User: The target is a bacterial DUF3764 domain-containing protein.

Target sequence: MMAFETSVFTFRISVPFEQWAAIFDSEDIRKMHDENGIQPLYRGVSEDDPMKVIVIHQAEAGVAKAFFEASREPIEAGGHIWDSTEITLWKAG

Starting antibody Fv, with heavy (HC) and light (LC) chains each numbered sequentially: VH: EVQLVQSGAEVKKPGSSVKVSCKASGYTFTMYFMHWVRQAPGQGLEWIGEIFPLFDYTKYNQKFKDRATLTVDKSTSTAYMELSSLRSEDTAVYYCARDYESWISTGVKVWGQGTLVTVSS VL: DIQMTQSPSSVSASVGDRVTITCKASQSVDDFLAWYQQKPGKSPKLLIYKMYGRPSGVPSRFSDSGSGTDFTLTISSLQPEDFATYFCQQVYSVPKTFGGGTKVEIK

Co-folded model of the target and the binder:
Amino acid sequence: MMAFETSVFTFRISVPFEQWAAIFDSEDIRKMHDENGIQPLYRGVSEDDPMKVIVIHQAEAGVAKAFFEASREPIEAGGHIWDSTEITLWKAG
Amino acid sequence: EVQLVQSGAEVKKPGSSVKVSCKASGYTFTMYFMHWVRQAPGQGLEWIGEIFPLFDYTKYNQKFKDRATLTVDKSTSTAYMELSSLRSEDTAVYYCARDYESWISTGVKVWGQGTLVTVSS
Amino acid sequence: DIQMTQSPSSVSASVGDRVTITCKASQSVDDFLAWYQQKPGKSPKLLIYKMYGRPSGVPSRFSDSGSGTDFTLTISSLQPEDFATYFCQQVYSVPKTFGGGTKVEIK
């Protein structure tokens, strides 16, 4: 499959970024992303809002968004404020 | 091999509490929901609740919400179920059971051996 | 809460008989239904999870059918080792309720 899609998620979290990021960077979460065909490209925190996070994924078209939507329960449990989520989808040209 | 090994049988008086342990091995403990289910003598199965160890995230059957507490110790891969204000009706075998899927909560696949809790005066 | 009504509560049958156990949900649970076998003094064992089928090592004489609210477990040719109690469980929503069980006795 050659039709890769880059997805950009921005959202607020209800825990300190250091705590959220330690989980996001963990071996277990990396393996979970790999098993679902999702390549994490970047994660960071807003310079202006310490509770606002950006995550950039690459996967086959539709995969990252669908996985996100199916994962609401564990994602919220980790501190993600669901209703704050903005998603934009990008392709390389 | 996935294994769930529970603590031994308990005899308790009404009004007391019990804490049952469930030691897990053979899988990534933090990434699977652990369920708790009980079975009164000669009766069916009753779902108590579930915990996702990575985040200490719990859901309870409303029937038990005020009396049951599910916790984990990630360093020992052990889940715990504590039930307070015990009554004779709480006499049952208590099971821990691992979810079928990692990450999301679905159904039960692997069961512990059970722990008999007897509540009598 | 979703109620799971399982019938019959017990059945006596001979080796080789076809046994049918039904489970009815009070509202749709789509395909989120599991079947368990429990032998006396033992923990339950997963028999079929409808979404994923029959696990490896479970004999092909066990099959399931249905969707939504009405589900059936069938044992096509009862064997002596099938003496057990069988439970359904809806795994659609919390609390993930079980049916009342069906005790299968071999004549």

Reply: All structures and binding effects discussed here are computed rather than measured.

User: What does HC Thr106Glu do in the first round?

Reply: Predicted binding is essentially unchanged. Neither threonine nor glutamate at this CDR-H3 position makes a lasting contact with the target, so the added charge has no evident partner. The starting design remains the running best.

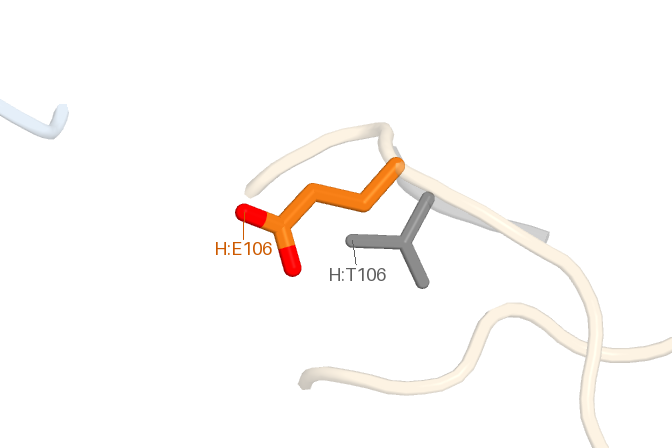
HC Thr106Glu, with the old side chain gray and the new one orange; target residues, blue in close-ups, are too distant to appear here. Each close-up shows one of several predicted models, with close polar atoms joined by dashes; the text counts only contacts that most of the models share.

User: What about LC Val94Ser?

Reply: The predicted effect is neutral, and valine stays. In CDR-L3, valine has no consistent target contact, while serine just grazes target Glu73. Elsewhere, HC Lys59 gains a salt bridge to Glu73 and HC Tyr57 stops packing against it, changes that may offset each other.

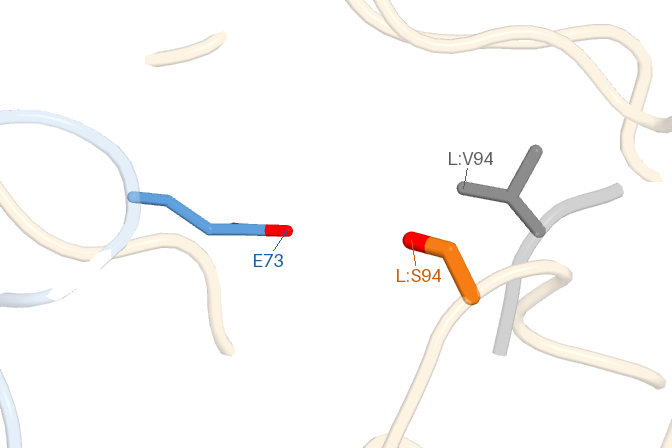
LC Val94Ser beside target Glu73.

User: How does HC Met31Tyr fare?

Reply: Predicted binding is much weaker, so methionine is retained. This CDR-H1 residue lies against target Asp28, Ile29 and Met32, whereas the tyrosine variant cannot be placed reliably on the target. A flexible methionine probably follows this helical surface in a way that a broad, rigid ring cannot.

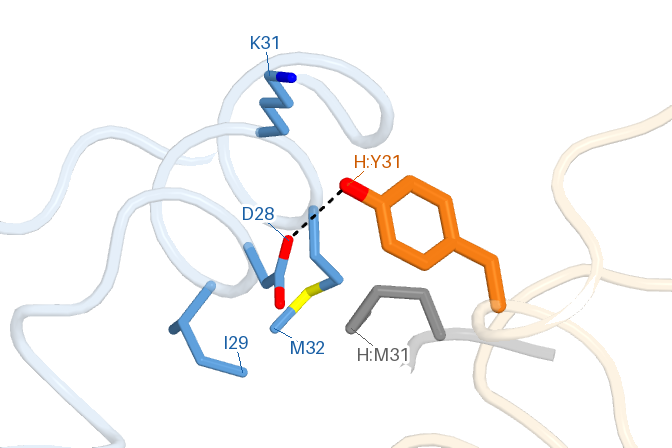
HC Met31Tyr with target Asp28, Ile29, Lys31 and Met32.

User: And HC Phe33Met, in the same loop?

Reply: Expected affinity stays about level. Phenylalanine and methionine both only brush target Glu73. HC Ile104 picks up a contact with target Ala70, but without a clear benefit, and the replacement is not carried forward.

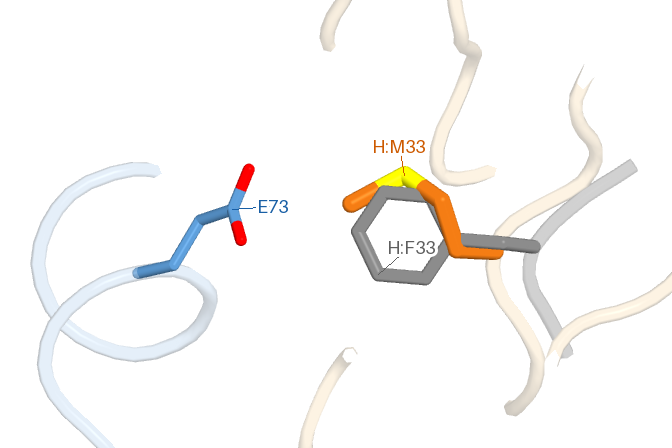
HC Phe33Met next to target Glu73.

User: What happens with LC Phe32Tyr?

Reply: Predicted binding is improved, and this becomes the running best. The replacement adds a hydroxyl to an aromatic ring in CDR-L1. Neither residue holds a steady contact with the target, so the contacts do not explain the gain.

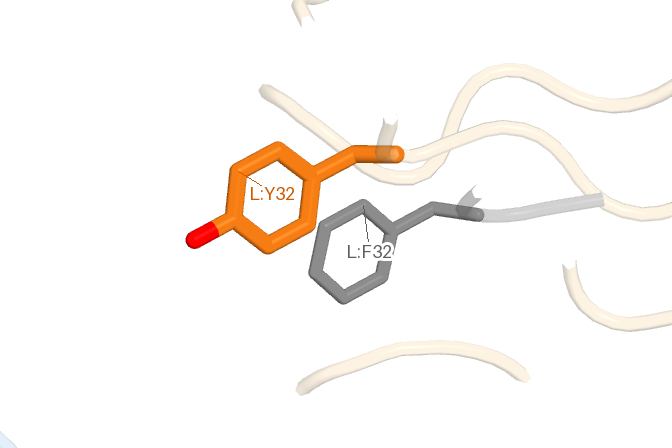
LC Phe32Tyr, with no target residue near enough to draw.

User: What does the round with HC Phe55Trp show?

Reply: The modelled interface deteriorates sharply. Phenylalanine in CDR-H2 rests against target Ile23, Ala77 and Gly78, and with tryptophan there is no dependable binding arrangement. Small residues such as alanine and glycine let a ring come close to a helix, and the larger indole may not fit the same space. Phenylalanine stays.

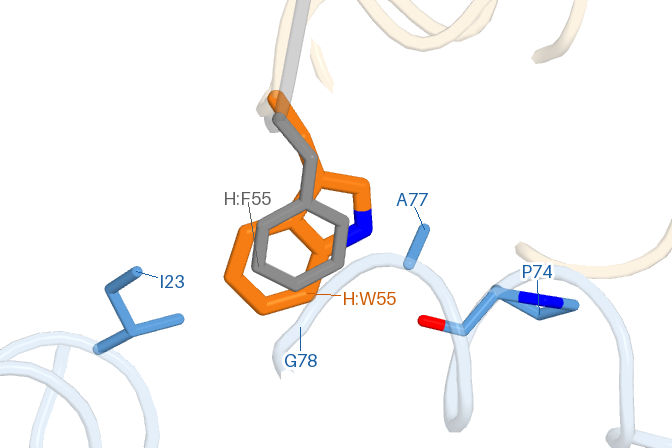
HC Phe55Trp among target Ile23, Pro74, Ala77 and Gly78.

User: What is the effect of HC Thr30Tyr?

Reply: Predicted binding is about the same, so the running best stands. Threonine in CDR-H1 hydrogen-bonds to target Asp28, and tyrosine both bonds to it and leans against it. However, HC Met31 loses contact with target Met32, and HC Tyr57 loses its hydrogen bond to target Glu73. These losses plausibly cancel the local gain.

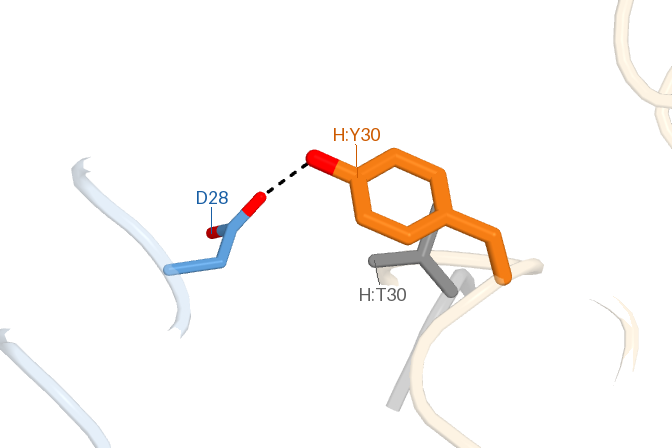
HC Thr30Tyr alongside target Asp28.

User: How about HC Trp103Ile?

Reply: This is expected to reduce affinity greatly, and it is dropped. The CDR-H3 tryptophan nestles among target Ile29, Met32, Phe67, Ser71 and Pro74, and hydrogen-bonds to Ser71. With isoleucine, the antibody's placement becomes uncertain. Hydrophobicity alone seems insufficient: isoleucine has neither the indole's breadth nor its hydrogen-bond donor, though this round cannot separate the two.

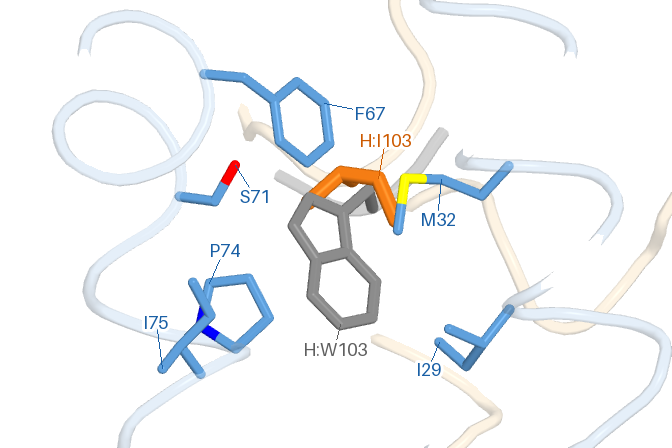
HC Trp103Ile with target Ile29, Met32, Phe67, Ser71, Pro74 and Ile75.

User: What does HC Met31Tyr do now that LC Tyr32 is present?

Reply: The predicted effect is again strongly negative. Methionine here contacts target Asp28 and Met32, and tyrosine once more yields no trustworthy complex. The same result in both backgrounds suggests that the ring itself is poorly suited to this spot, and methionine is kept.

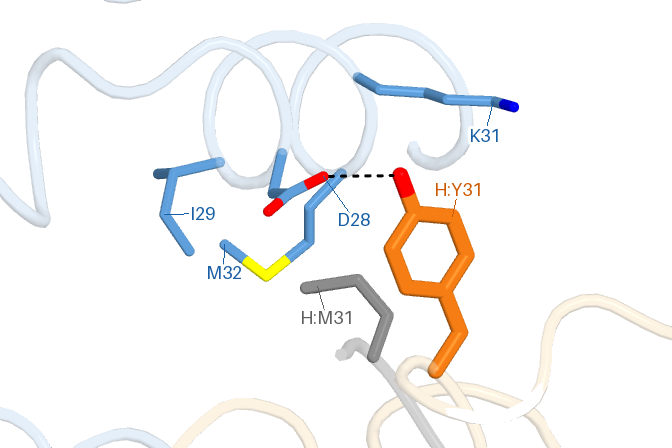
HC Met31Tyr near target Asp28, Ile29, Lys31 and Met32.

User: And LC Tyr52Asp?

Reply: Predicted binding is stronger, and the replacement joins LC Tyr32 in the running best. Neither residue at this CDR-L2 position engages the target consistently. Elsewhere, HC Phe33 comes to rest against target Pro74 and LC Lys96 forms a salt bridge with target Glu73, while HC Thr30 loses its hydrogen bond to target Asp28. The benefit may therefore be indirect, through a shift in how the antibody sits.

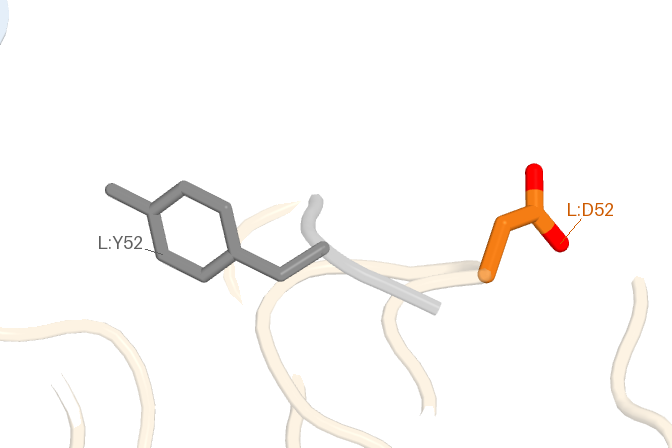
LC Tyr52Asp, with the old binder laid onto the new pose and no target residue close enough to show.

User: What comes of HC Ser102Tyr?

Reply: Predicted binding is greatly reduced, so serine stays. In CDR-H3, serine only skims target Glu35, while tyrosine hydrogen-bonds to the backbone of target Asp28 and presses against target Met32. Yet HC Met31 loses its contact with target Ile29, as does HC Leu54 with target Ile23. The new contacts may come at the cost of more valuable hydrophobic packing.

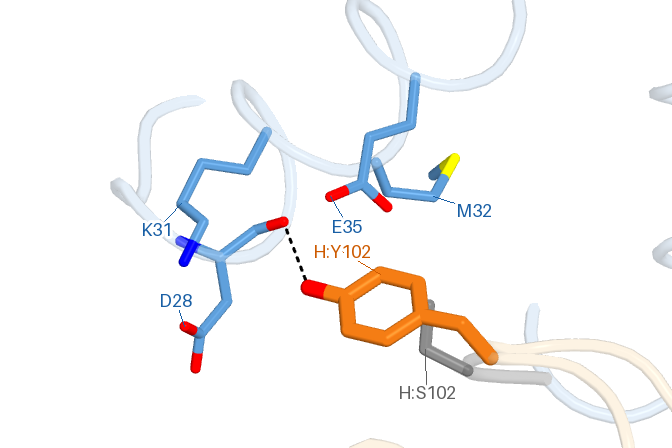
HC Ser102Tyr with target Asp28, Lys31, Met32 and Glu35.

User: And HC Ser102Gly at the same position?

Reply: The modelled interface deteriorates severely here too, and serine is retained. Glycine gives up the faint touch on target Glu35. HC Thr30 regains its hydrogen bond to target Asp28, but HC Tyr57 loses its bond to target Glu73, and HC Met31 again parts from target Ile29. Bulk alone cannot explain both rounds. Serine may support a loop shape that both a large ring and a flexible glycine disturb.

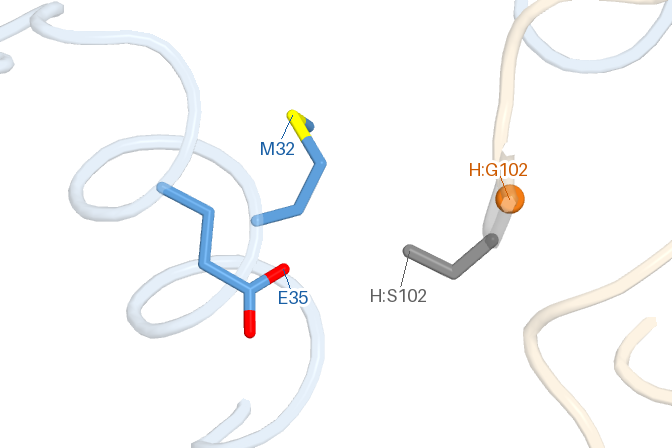
HC Ser102Gly beside target Met32 and Glu35.

User: How does HC Tyr57Asn turn out?

Reply: Expected affinity hardly moves, and the running best keeps tyrosine. This CDR-H2 residue hydrogen-bonds to target Glu73 and lies against both Glu73 and Ala77. Asparagine preserves only the Ala77 contact, which suggests that the tyrosine's interactions with Glu73 add little overall.

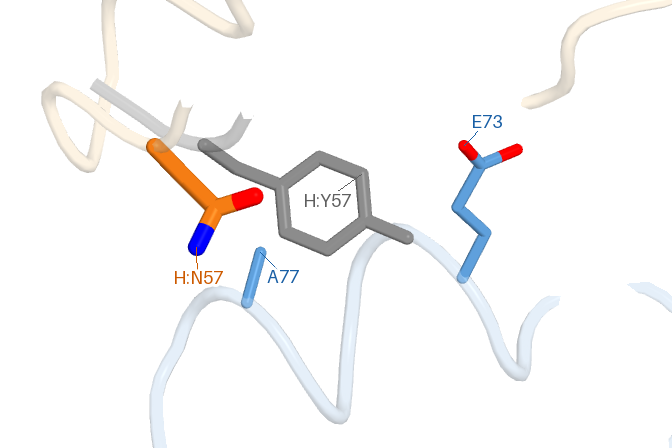
HC Tyr57Asn with target Glu73 and Ala77.

User: What about LC Tyr32Val?

Reply: Predicted binding is roughly unchanged, so tyrosine remains. It now lightly touches target Ala70, while valine makes no persistent contact. The ring appears dispensable in this background, which leaves the earlier gain at this position unexplained.

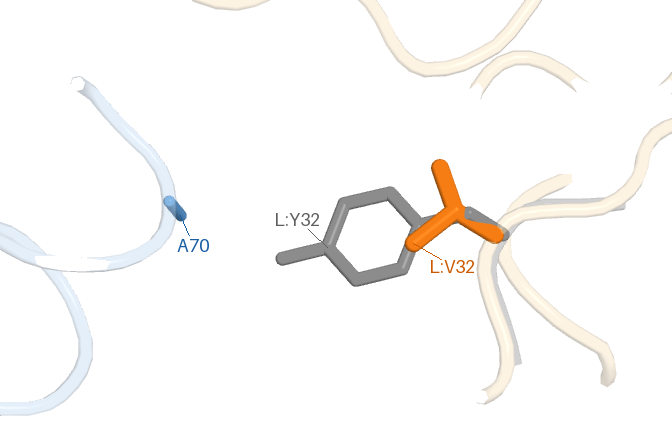
LC Tyr32Val near target Ala70.

User: What does HC Thr30Val do?

Reply: The predicted effect is neutral, and the replacement is not adopted. Threonine and the similarly shaped valine both sit at the edge of contact with target Asp28. With the hydrogen bond already absent, removing the hydroxyl probably costs little. HC Tyr57 also stops packing against target Glu73, without an evident penalty.

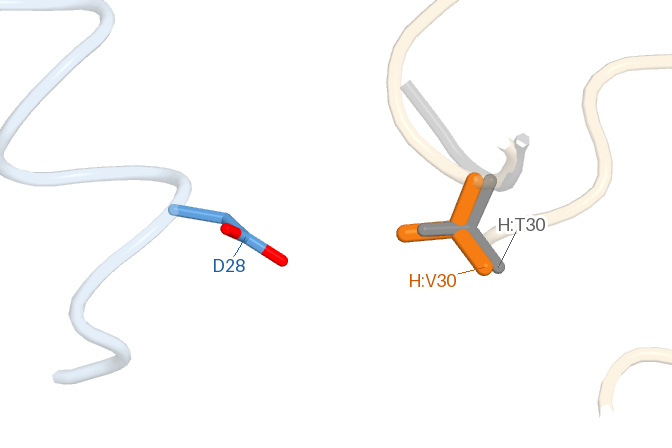
HC Thr30Val next to target Asp28.

User: Which design is best overall?

Reply: It is the one carrying LC Phe32Tyr + LC Tyr52Asp. Its predicted binding is much stronger than the starting design's, and its interface is modelled with confidence.

Final sequence: VH: EVQLVQSGAEVKKPGSSVKVSCKASGYTFTMYFMHWVRQAPGQGLEWIGEIFPLFDYTKYNQKFKDRATLTVDKSTSTAYMELSSLRSEDTAVYYCARDYESWISTGVKVWGQGTLVTVSS VL: DIQMTQSPSSVSASVGDRVTITCKASQSVDDYLAWYQQKPGKSPKLLIYKMDGRPSGVPSRFSDSGSGTDFTLTISSLQPEDFATYFCQQVYSVPKTFGGGTKVEIK

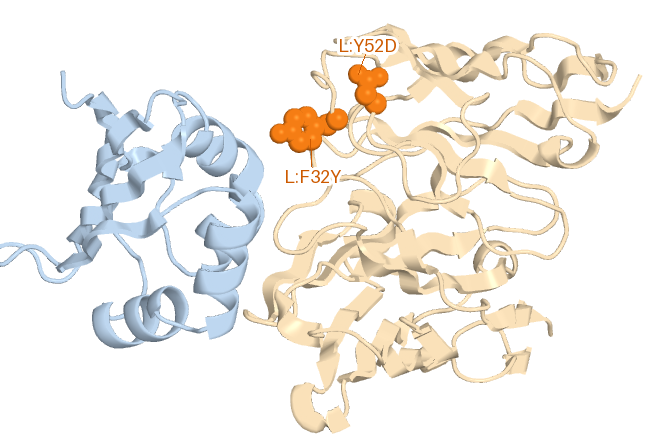
The whole final complex, with the target pale blue, the binder pale orange and the side chains from LC Phe32Tyr + LC Tyr52Asp as orange spheres.

User: What does this target want from a binder?

Reply: The predictions favor closely fitted hydrophobic side chains against the target's helices. HC Trp103 supplies a broad ring for the patch around target Ile29, Met32, Phe67 and Pro74, plus a hydrogen bond to Ser71. HC Met31 lays a flexible chain along target Asp28, Ile29 and Met32, and HC Phe55 fits a single ring against target Ile23, Ala77 and Gly78.

Around that core, HC Phe33 and HC Phe52 meet target Pro74, HC Leu54 meets target Ile23, and HC Ile104 meets target Ser71. LC Lys96 offers a positive partner to target Glu73, which also lies near the like-charged HC Glu50.

The predictions also favor aspartate at LC 52 and tyrosine over phenylalanine at LC 32, although neither contacts the target appreciably and valine later does about as well at LC 32. HC 30, 33, 57 and 106 and LC 94 tolerate the replacements tried. What the predictions argue against is tyrosine at HC 31, tryptophan at HC 55, isoleucine at HC 103, and exchanging the small, polar HC Ser102 for either tyrosine or glycine.